# Side-chain replacements in a minibinder for a NAC domain protein

How can a small protein hold a surface that mixes oily side chains, charges and exposed backbone? Hydrophobic groups need cover, while polar groups that give up water need new partners. This is the problem posed by a site on a NAC domain-containing protein from Nepetoideae.

The target sequence: MESQQELNLPFGYKFNPTSVELLEDYLIPKLKGEKLPSPYVMDLHVYDYEPPQLPFNVFKHARENESYFFTEDLRKNTVEESQIRTTPNGYWKVYKDDVPIHRGNEVIGFKTNLLFHDLHGNQTKFKMIEYRCRFPAITNTAKSYIVCRVKLMRG

The starting binder, 64 residues long: MKELRIFGLQLDVDRANAKEQLKIVDEFFDRQLEKFKEQGNDKRVAAVEEHRRDAEEIFKEIMQ

Predicted structure:
């Protein structure tokens, strides 16, 4: 277990990043090996777990039933993009793909929206957004990461 | 109520808690500047300074 300390901030702060903040303050620095401004994006390969097993409500400044993860992107060399990401006991299904993320007039990344289904194909209330950089690695290393935002929807 | 943002964190600033919120937020800015100055990350230092100026304006308005 990593010994990363939660920030000492007023009780009213919540981690609720914009898409641009996620890319510029978290994903791009992660790819460069730079220190991050907060610990609220956790290192975890989300596809190894069913969504109920993911760590939610770990940080007091996290929003309820919402978590952010750095996940290694193993699909960067795939000729055809999959609409499915399997887990041991279910799957995430894409319902909105490759939405551009703009900083001013520049596209700096993309997001993909997914909905989790159980083994029987039933929709659940777990949603994910995958966030990717447009220009992932200057160094061309084997390390390629995305950020995955996972949330349990109510109602 | 006013909204303050920094590095993906969002704070709703209110008049009742503004003095205490300002003190803690100001200490947070000091720690972030120290971190990024030691790293030699001028872009991050400039970003923190810009966020600090924005926060000062918000707190000034609320505490008028």
């Amino acid at each position: 277990m990593e010994s990363q300390q939660e920030l000492n901030l007023p009780f009213g702060y919540k981690f609720n990043p914009t898409s641009v903040e996620l890319l510029e303050d978290y994903l791009i620095p992660k790819l460069k090996g730079e220190k991050l401004p907060s610990p609220y994006v956790m290192d975890l390969h989300v596809y190894d777990y069913e969504p109920p097993q993911l760590p939610f409500n770990v940080f007091k400044h996290a929003r309820e039933n919402e978590s952010y993860f750095f996940t290694e992107d193993l699909r960067k060399n795939t000729v055809e993009e999959s609409q499915i990401r399997t887990t041991p006991n279910g799957y995430w299904k894409v319902y909105k793909d490759d939405v551009p993320i703009h900083r001013g007039n520049e596209v700096i990344g993309f997001k993909t929206n997914l909905l989790f289904h159980d083994l029987h194909g039933n929709q659940t209330k777990f949603k994910m957004i995958e966030y990717r950089c447009r220009f992932p690695a200057i160094t061309n290393t084997a390390k390629s990461y995305i950020v995955c935002r996972v949330k349990l929807m109510r109602g | 109520m006013k909204e303050l943002r920094i590095f993906g964190l969002q704070l709703d600033v209110d008049r009742a808690n503004a003095k205490e919120q300002l003190k803690i937020v100001d200490e947070f800015f000091d720690r972030q500047l120290e971190k990024f100055k030691e790293q030699g990350n001028d872009k991050r230092v400039a970003a923190v300074e810009e966020h600090r100026r924005d926060a000062e304006e918000i707190f000034k308005e609320i505490m008028q």

All structures and binding outcomes here are computed, and none is measured. Each design is compared with the baseline, the best design up to that point, which begins as the starting binder.

## R5N, F7H and G8W

Could these replacements strengthen binding? No, they are predicted to weaken it greatly. In the baseline, binder Arg5 forms a salt bridge with target Glu21, binder Phe7 rests on target Asp25 and Pro37, and binder Gly8 makes a backbone hydrogen bond with target Asn16. The new design cannot be placed reliably, so no single replacement can be blamed.

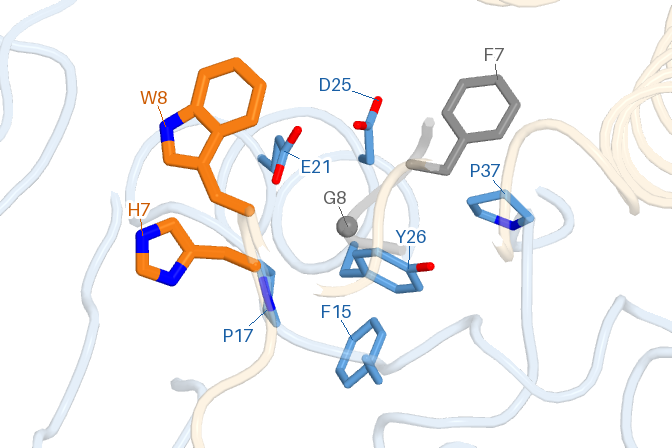
F7H and G8W are laid onto the earlier pose near target Glu21, Asp25, Tyr26 and Pro37, with old side chains gray, new ones orange and target residues blue. Dashes in these pictures mark polar contacts in a single prediction; the discussion ignores those that don't recur across predictions.

## Q10H

Would Q10H make the binder hold the target any differently? Yes, more weakly, by prediction. Binder Gln10 pairs its backbone with target Lys14 and hydrogen-bonds to target Asn16. With histidine the pose is uncertain; perhaps a rigid ring cannot stand in for the flexible amide.

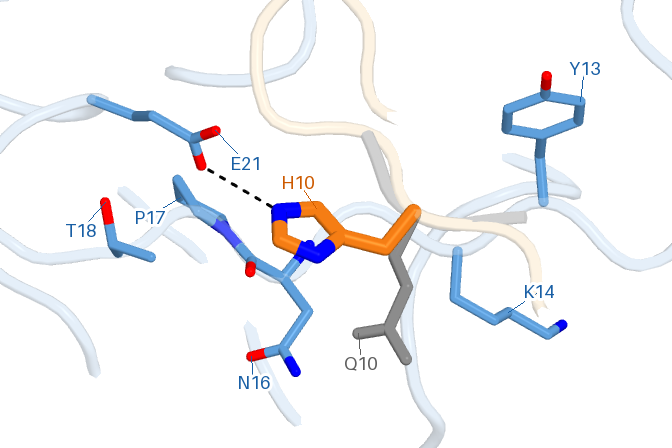
Q10H is shown with target Tyr13, Lys14 and Asn16.

## Q39E

How does Q39E look for binding? Very promising: predicted binding improves greatly. Binder Gln39 only grazes target Glu34 and Lys35, whereas glutamate lies against that lysine and hydrogen-bonds to its backbone. Binder Phe36 also reaches the lysine, although binder Val25 leaves target Tyr13. A negative charge plausibly suits this neighbor, even without a modelled salt bridge. Q39E joins the baseline.

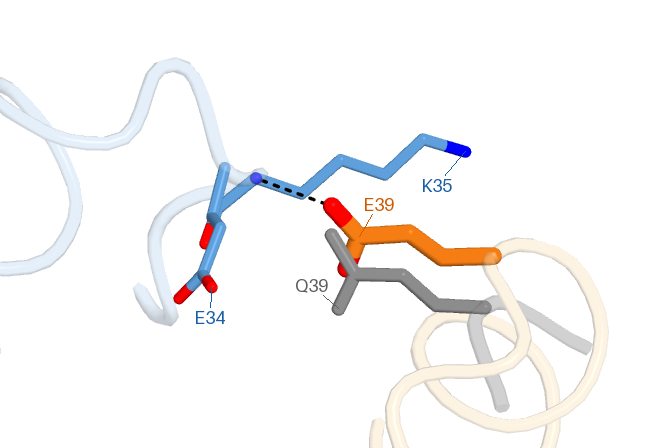
Q39E is shown with target Glu34 and Lys35.

## L4V and K35F

Do L4V and K35F make this a weaker binder? Yes, a much weaker one in the prediction. Binder position 4 merely brushes target Tyr13 either way. Binder Phe35 still touches target Lys35 but lacks the old lysine's hydrogen bond to the backbone of target Leu36, and binder Phe36 loses target Lys35. The missing bond is a reasonable suspect, though it is not tested alone.

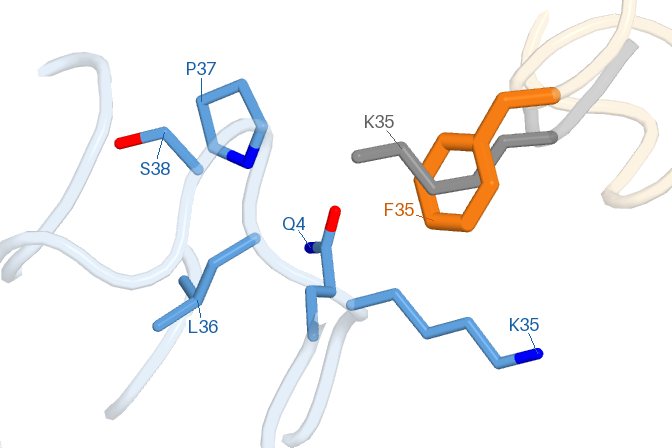
K35F is shown with target Lys35, Leu36 and Pro37.

## L11V, I24A and R44M

Could this trio tighten binding? No, binding is expected to fall. Binder Val11 keeps leucine's contacts with target Gly12 and Tyr13, but the small Ala24 no longer reaches target Leu9. Binder Met44 settles against target Pro37, giving up arginine's salt bridge to target Asp25 and hydrogen bond to the target Glu24 backbone. Either the reduced hydrophobic cover or the lost charge could matter.

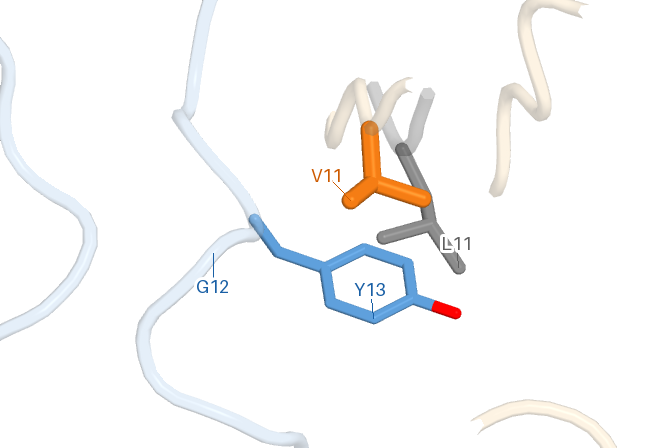
L11V is shown with target Gly12 and Tyr13.

## F7N

Would F7N alter binding? Yes, it is predicted to become far weaker. The ring of binder Phe7 covers target Asp25 and Pro37 while its backbone bonds to target Tyr26. Asparagine leaves no trustworthy pose, suggesting that this loop needs a broad nonpolar face that a small amide cannot supply.

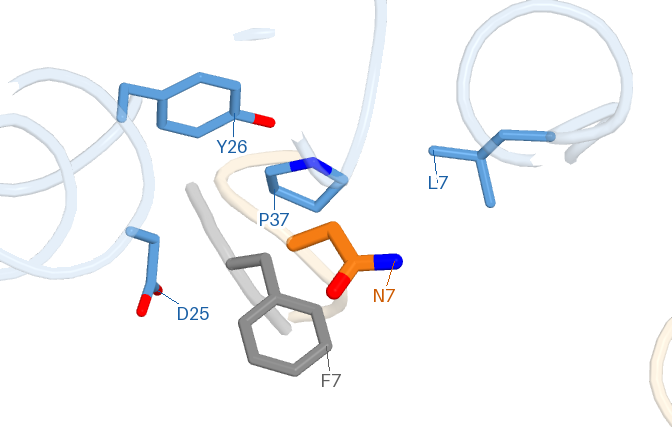
F7N is shown with target Asp25, Tyr26 and Pro37.

## Q10A

What is the outlook for Q10A? Very poor; computed binding deteriorates sharply. Binder Ala10 preserves the backbone pairing with target Lys14 but has no side chain able to hydrogen-bond to target Asn16. Together with the histidine result, this suggests that glutamine's reach and amide both count.

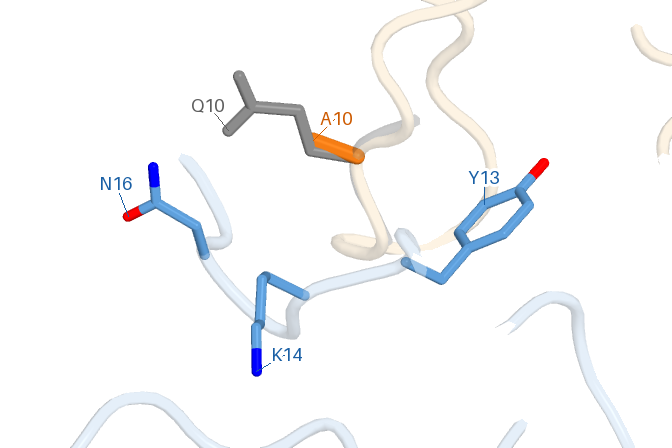
Q10A is shown with target Tyr13, Lys14 and Asn16.

## R31G and Q32N

Is the binder weaker with R31G and Q32N? Not weaker; it is predicted to be stronger. Binder Gly31 gives up arginine's hydrogen bond to the target Asn8 backbone. The shorter Asn32 keeps glutamine's bond to the backbone of target Pro37 and now also nestles against that proline. This closer fit may help, but the two effects are not separated. Both replacements enter the baseline.

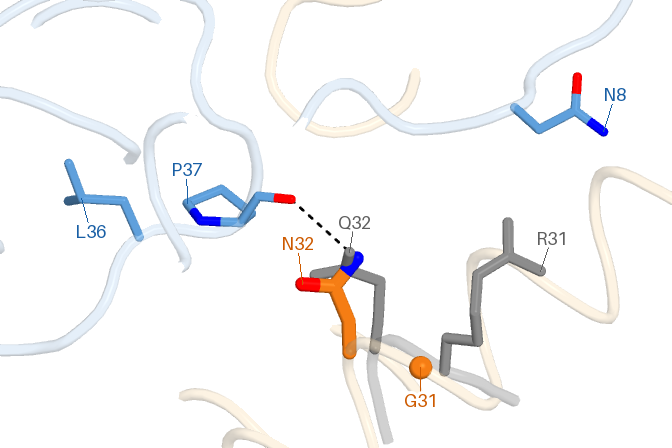
Q32N and R31G are shown with target Asn8, Leu36 and Pro37.

## D12T, F29D and K35L

Could these three improve the grip? No, they likely reduce binding, as modelled. Binder position 12 loses a faint touch on target Gly12, and position 29 has no lasting target contact before or after. Binder Leu35 lets go of target Lys35 and Leu36, while binder Phe36 loses its contacts and Glu39 its hydrogen bond. That end of the first helix appears to loosen.

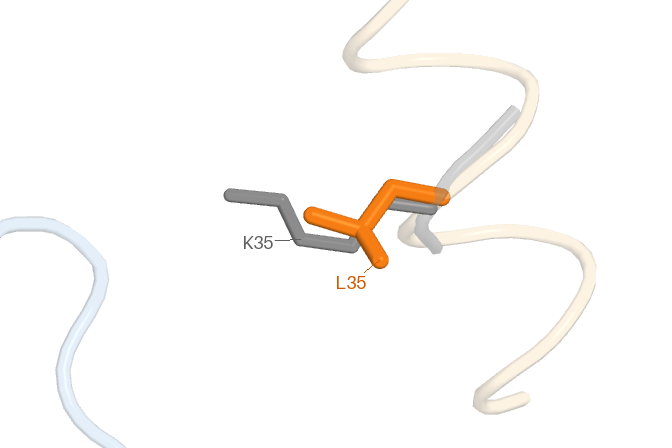
K35L is shown with the old binder laid onto the new pose and no target residue close enough to draw.

## F7L, I24P and F36P

Would binding differ with these replacements? Yes, it is expected to be much weaker. Binder Leu7 retains target Tyr26 and Pro37 but misses Asp25. Binder Pro24 loses target Leu9, binder Pro36 loses target Lys35 and Pro37, and the pose moves. Proline lacks the backbone NH that a helix uses for hydrogen bonding, so distortion of the first helix may contribute.

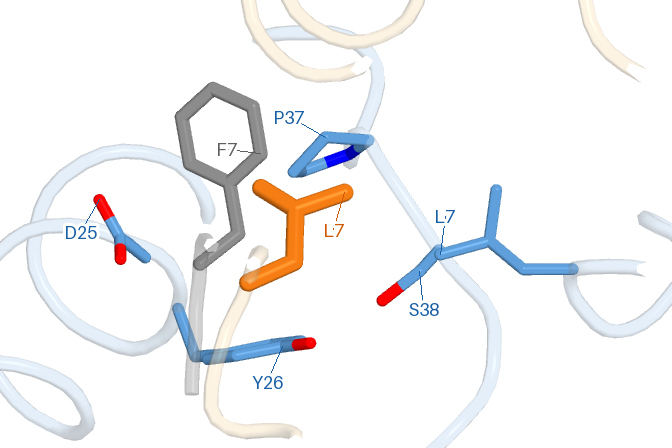
F7L is shown with target Asp25, Tyr26 and Pro37.

## L11R

How does binding fare with L11R? Badly, with a large predicted decline. Binder Leu11 lies against target Pro10 and Tyr13. Arginine keeps Tyr13, exchanges Pro10 for Gly12 and hydrogen-bonds to the target Phe11 backbone, while binder Leu9 loses target Tyr13. New polar contacts seemingly cannot repay the cost of placing a charge on this nonpolar patch.

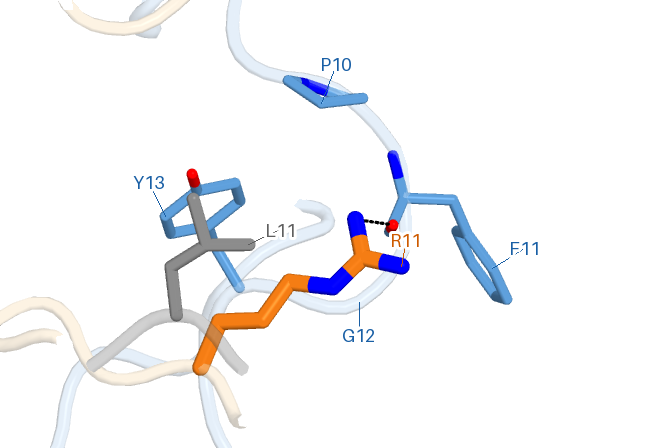
L11R is shown with target Pro10, Phe11, Gly12 and Tyr13.

## R5Y, I24H and F36Y

Does this combination weaken the binder? Yes, greatly, according to the prediction. Binder Tyr5 only skims target Glu21, losing arginine's salt bridge and its bond to the target Asn16 backbone. Binder His24 keeps target Pro10 but not Leu9. Binder Tyr36 gains a hydrogen bond to the target Lys35 backbone but leaves Pro37. Any of these losses could contribute.

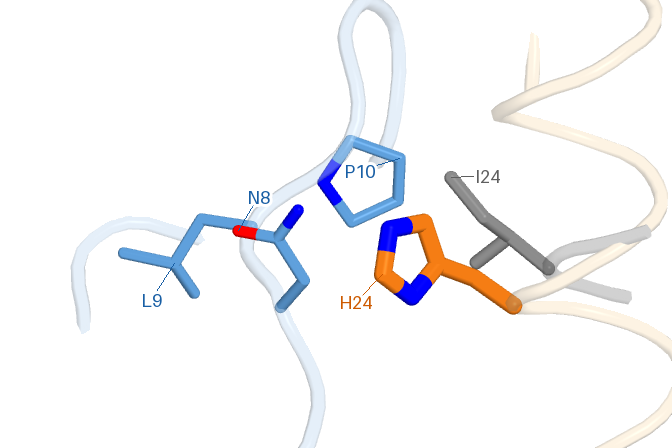
I24H is shown with target Asn8, Leu9 and Pro10.

## F28I

Could F28I boost binding? No, predicted binding drops. Binder Phe28 spans target Leu7 and Leu9, whereas isoleucine reaches only Leu9, and a new salt bridge from binder Glu38 to target Lys35 does not compensate. Both side chains are hydrophobic, so the ring's greater reach is the likely difference.

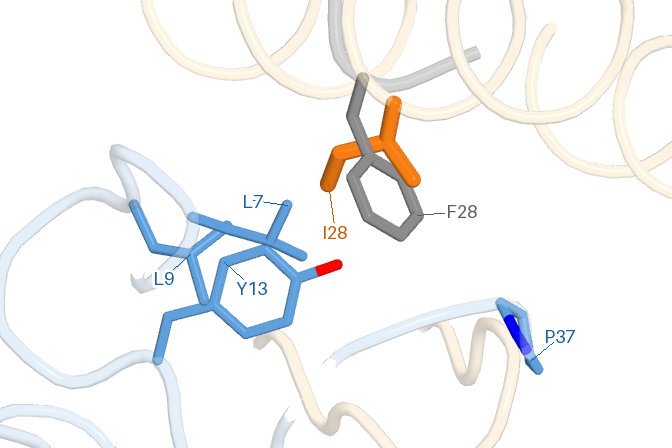
F28I is shown with target Leu7, Leu9, Tyr13 and Pro37.

## F7W and K35Q

Would this pair change how tightly the binder holds? Yes, the modelled hold is far weaker. Binder Trp7 keeps target Tyr26 and Pro37 but loses Asp25, despite its larger ring. Binder Gln35 keeps neither of lysine's partners, target Lys35 and Leu36, and binder Asn32 parts from target Pro37. Being aromatic at position 7 and polar at 35 is apparently not enough.

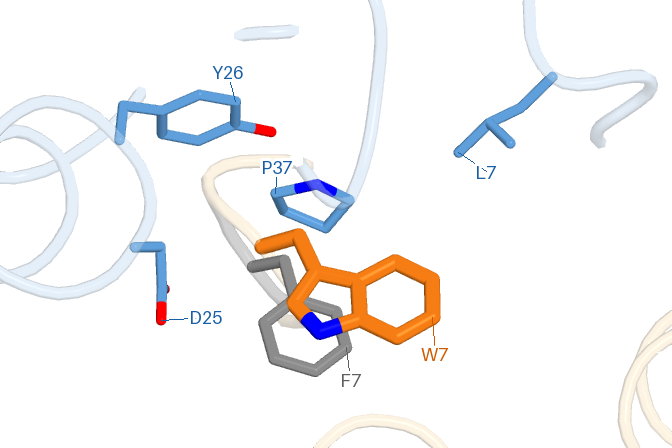
F7W is shown with target Asp25, Tyr26 and Pro37.

## L9V, K35Y and E39D

How do these replacements look for binding? Very poor; it is predicted to fall steeply. Binder Val9 keeps target Tyr13 and Tyr40 but loses Leu9 and Phe15. Binder Tyr35 lacks the bond to the target Leu36 backbone, and the shorter Asp39 loses target Glu34 and the bond to the target Lys35 backbone. Aspartate preserves the charge but perhaps not the necessary reach, although its share is unknown.

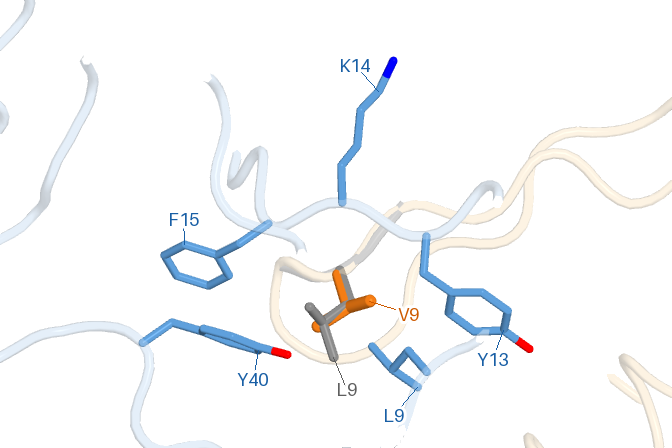
L9V is shown with target Leu9, Tyr13, Phe15 and Tyr40.

## L9W and R44W

Do L9W and R44W make for a weaker binder? Yes, weaker by prediction. Binder Trp9 adds target Lys14 and His61 to leucine's contacts. Binder Trp44 trades the salt bridge with target Asp25 for contact with target Lys35, Leu36 and Pro37. The binder shifts, and its Asn32 loses target Pro37, so the added bulk may disturb an existing fit.

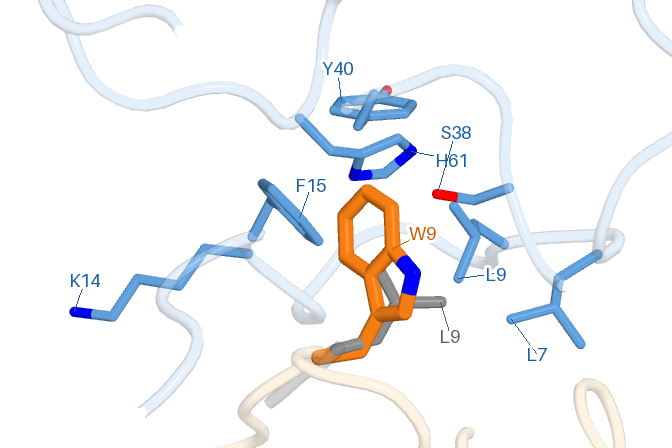
L9W is shown with target Leu9, Lys14, Phe15, Tyr40 and His61.

## L9I, G31R and I58V

Could this set strengthen binding? Yes, binding is predicted to improve. Binder Ile9 keeps target Tyr13 and Tyr40 and exchanges target Leu9 and Phe15 for Leu7. The restored binder Arg31 hydrogen-bonds to the target Glu6 backbone, which glycine does not reach. Position 58 stays clear of the target either way. Isoleucine's liking for strands or the new bond may help, but neither is isolated. All three replacements are kept.

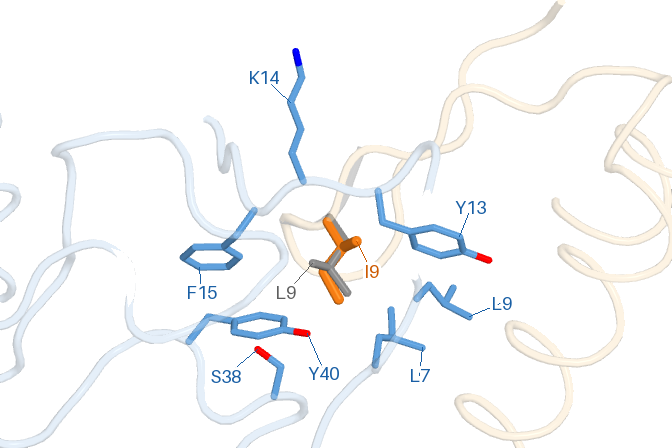
L9I is shown with target Leu7, Leu9, Tyr13, Phe15 and Tyr40.

## The resulting binder

The last design is the best overall, with a confidently modelled interface and far better predicted binding than the start. It carries L9I, Q32N, Q39E and I58V, with position 31 back to arginine.

Its sequence: MKELRIFGIQLDVDRANAKEQLKIVDEFFDRNLEKFKEEGNDKRVAAVEEHRRDAEEVFKEIMQ

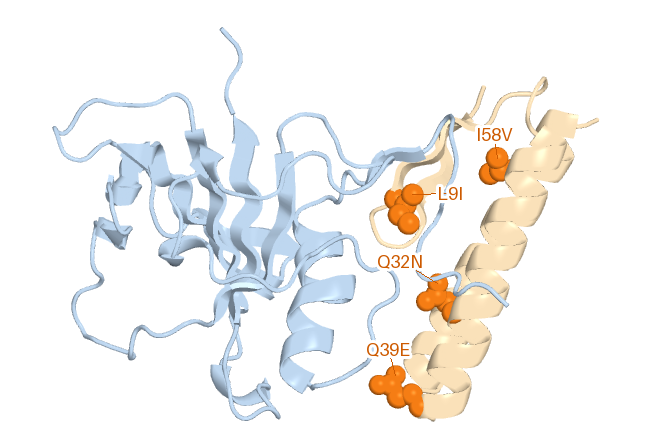
The final complex shows the target in pale blue, the binder in pale orange and side chains that differ from the start as orange spheres.

## What this target wants

The predictions favor a binder whose backbone pairs with target Gly12, Lys14 and Asn16, with binder Gln10 adding a further hydrogen bond to Asn16. Around this pairing they favor hydrophobic binder side chains: Phe7 on target Asp25 and Pro37, Ile9 and Leu11 on target Tyr13, and Ile24 and Phe28 on target Leu9 and Leu7.

At target residues 34 to 37, the clearest predicted gain comes from binder Glu39, alongside Asn32, Lys35 and Phe36. Binder Arg5 and Arg44 answer the negative charges of target Glu21 and Asp25. Support for these other residues is less direct, since they change only in combinations.

The predictions disfavor a small polar residue at binder position 7, alanine or histidine at 10, arginine at 11 and a shorter side chain at 28. Designs that replace binder Lys35, Arg5 or Arg44, or put prolines in the first helix, also fare worse, and extra contacts alone do not ensure better predicted binding.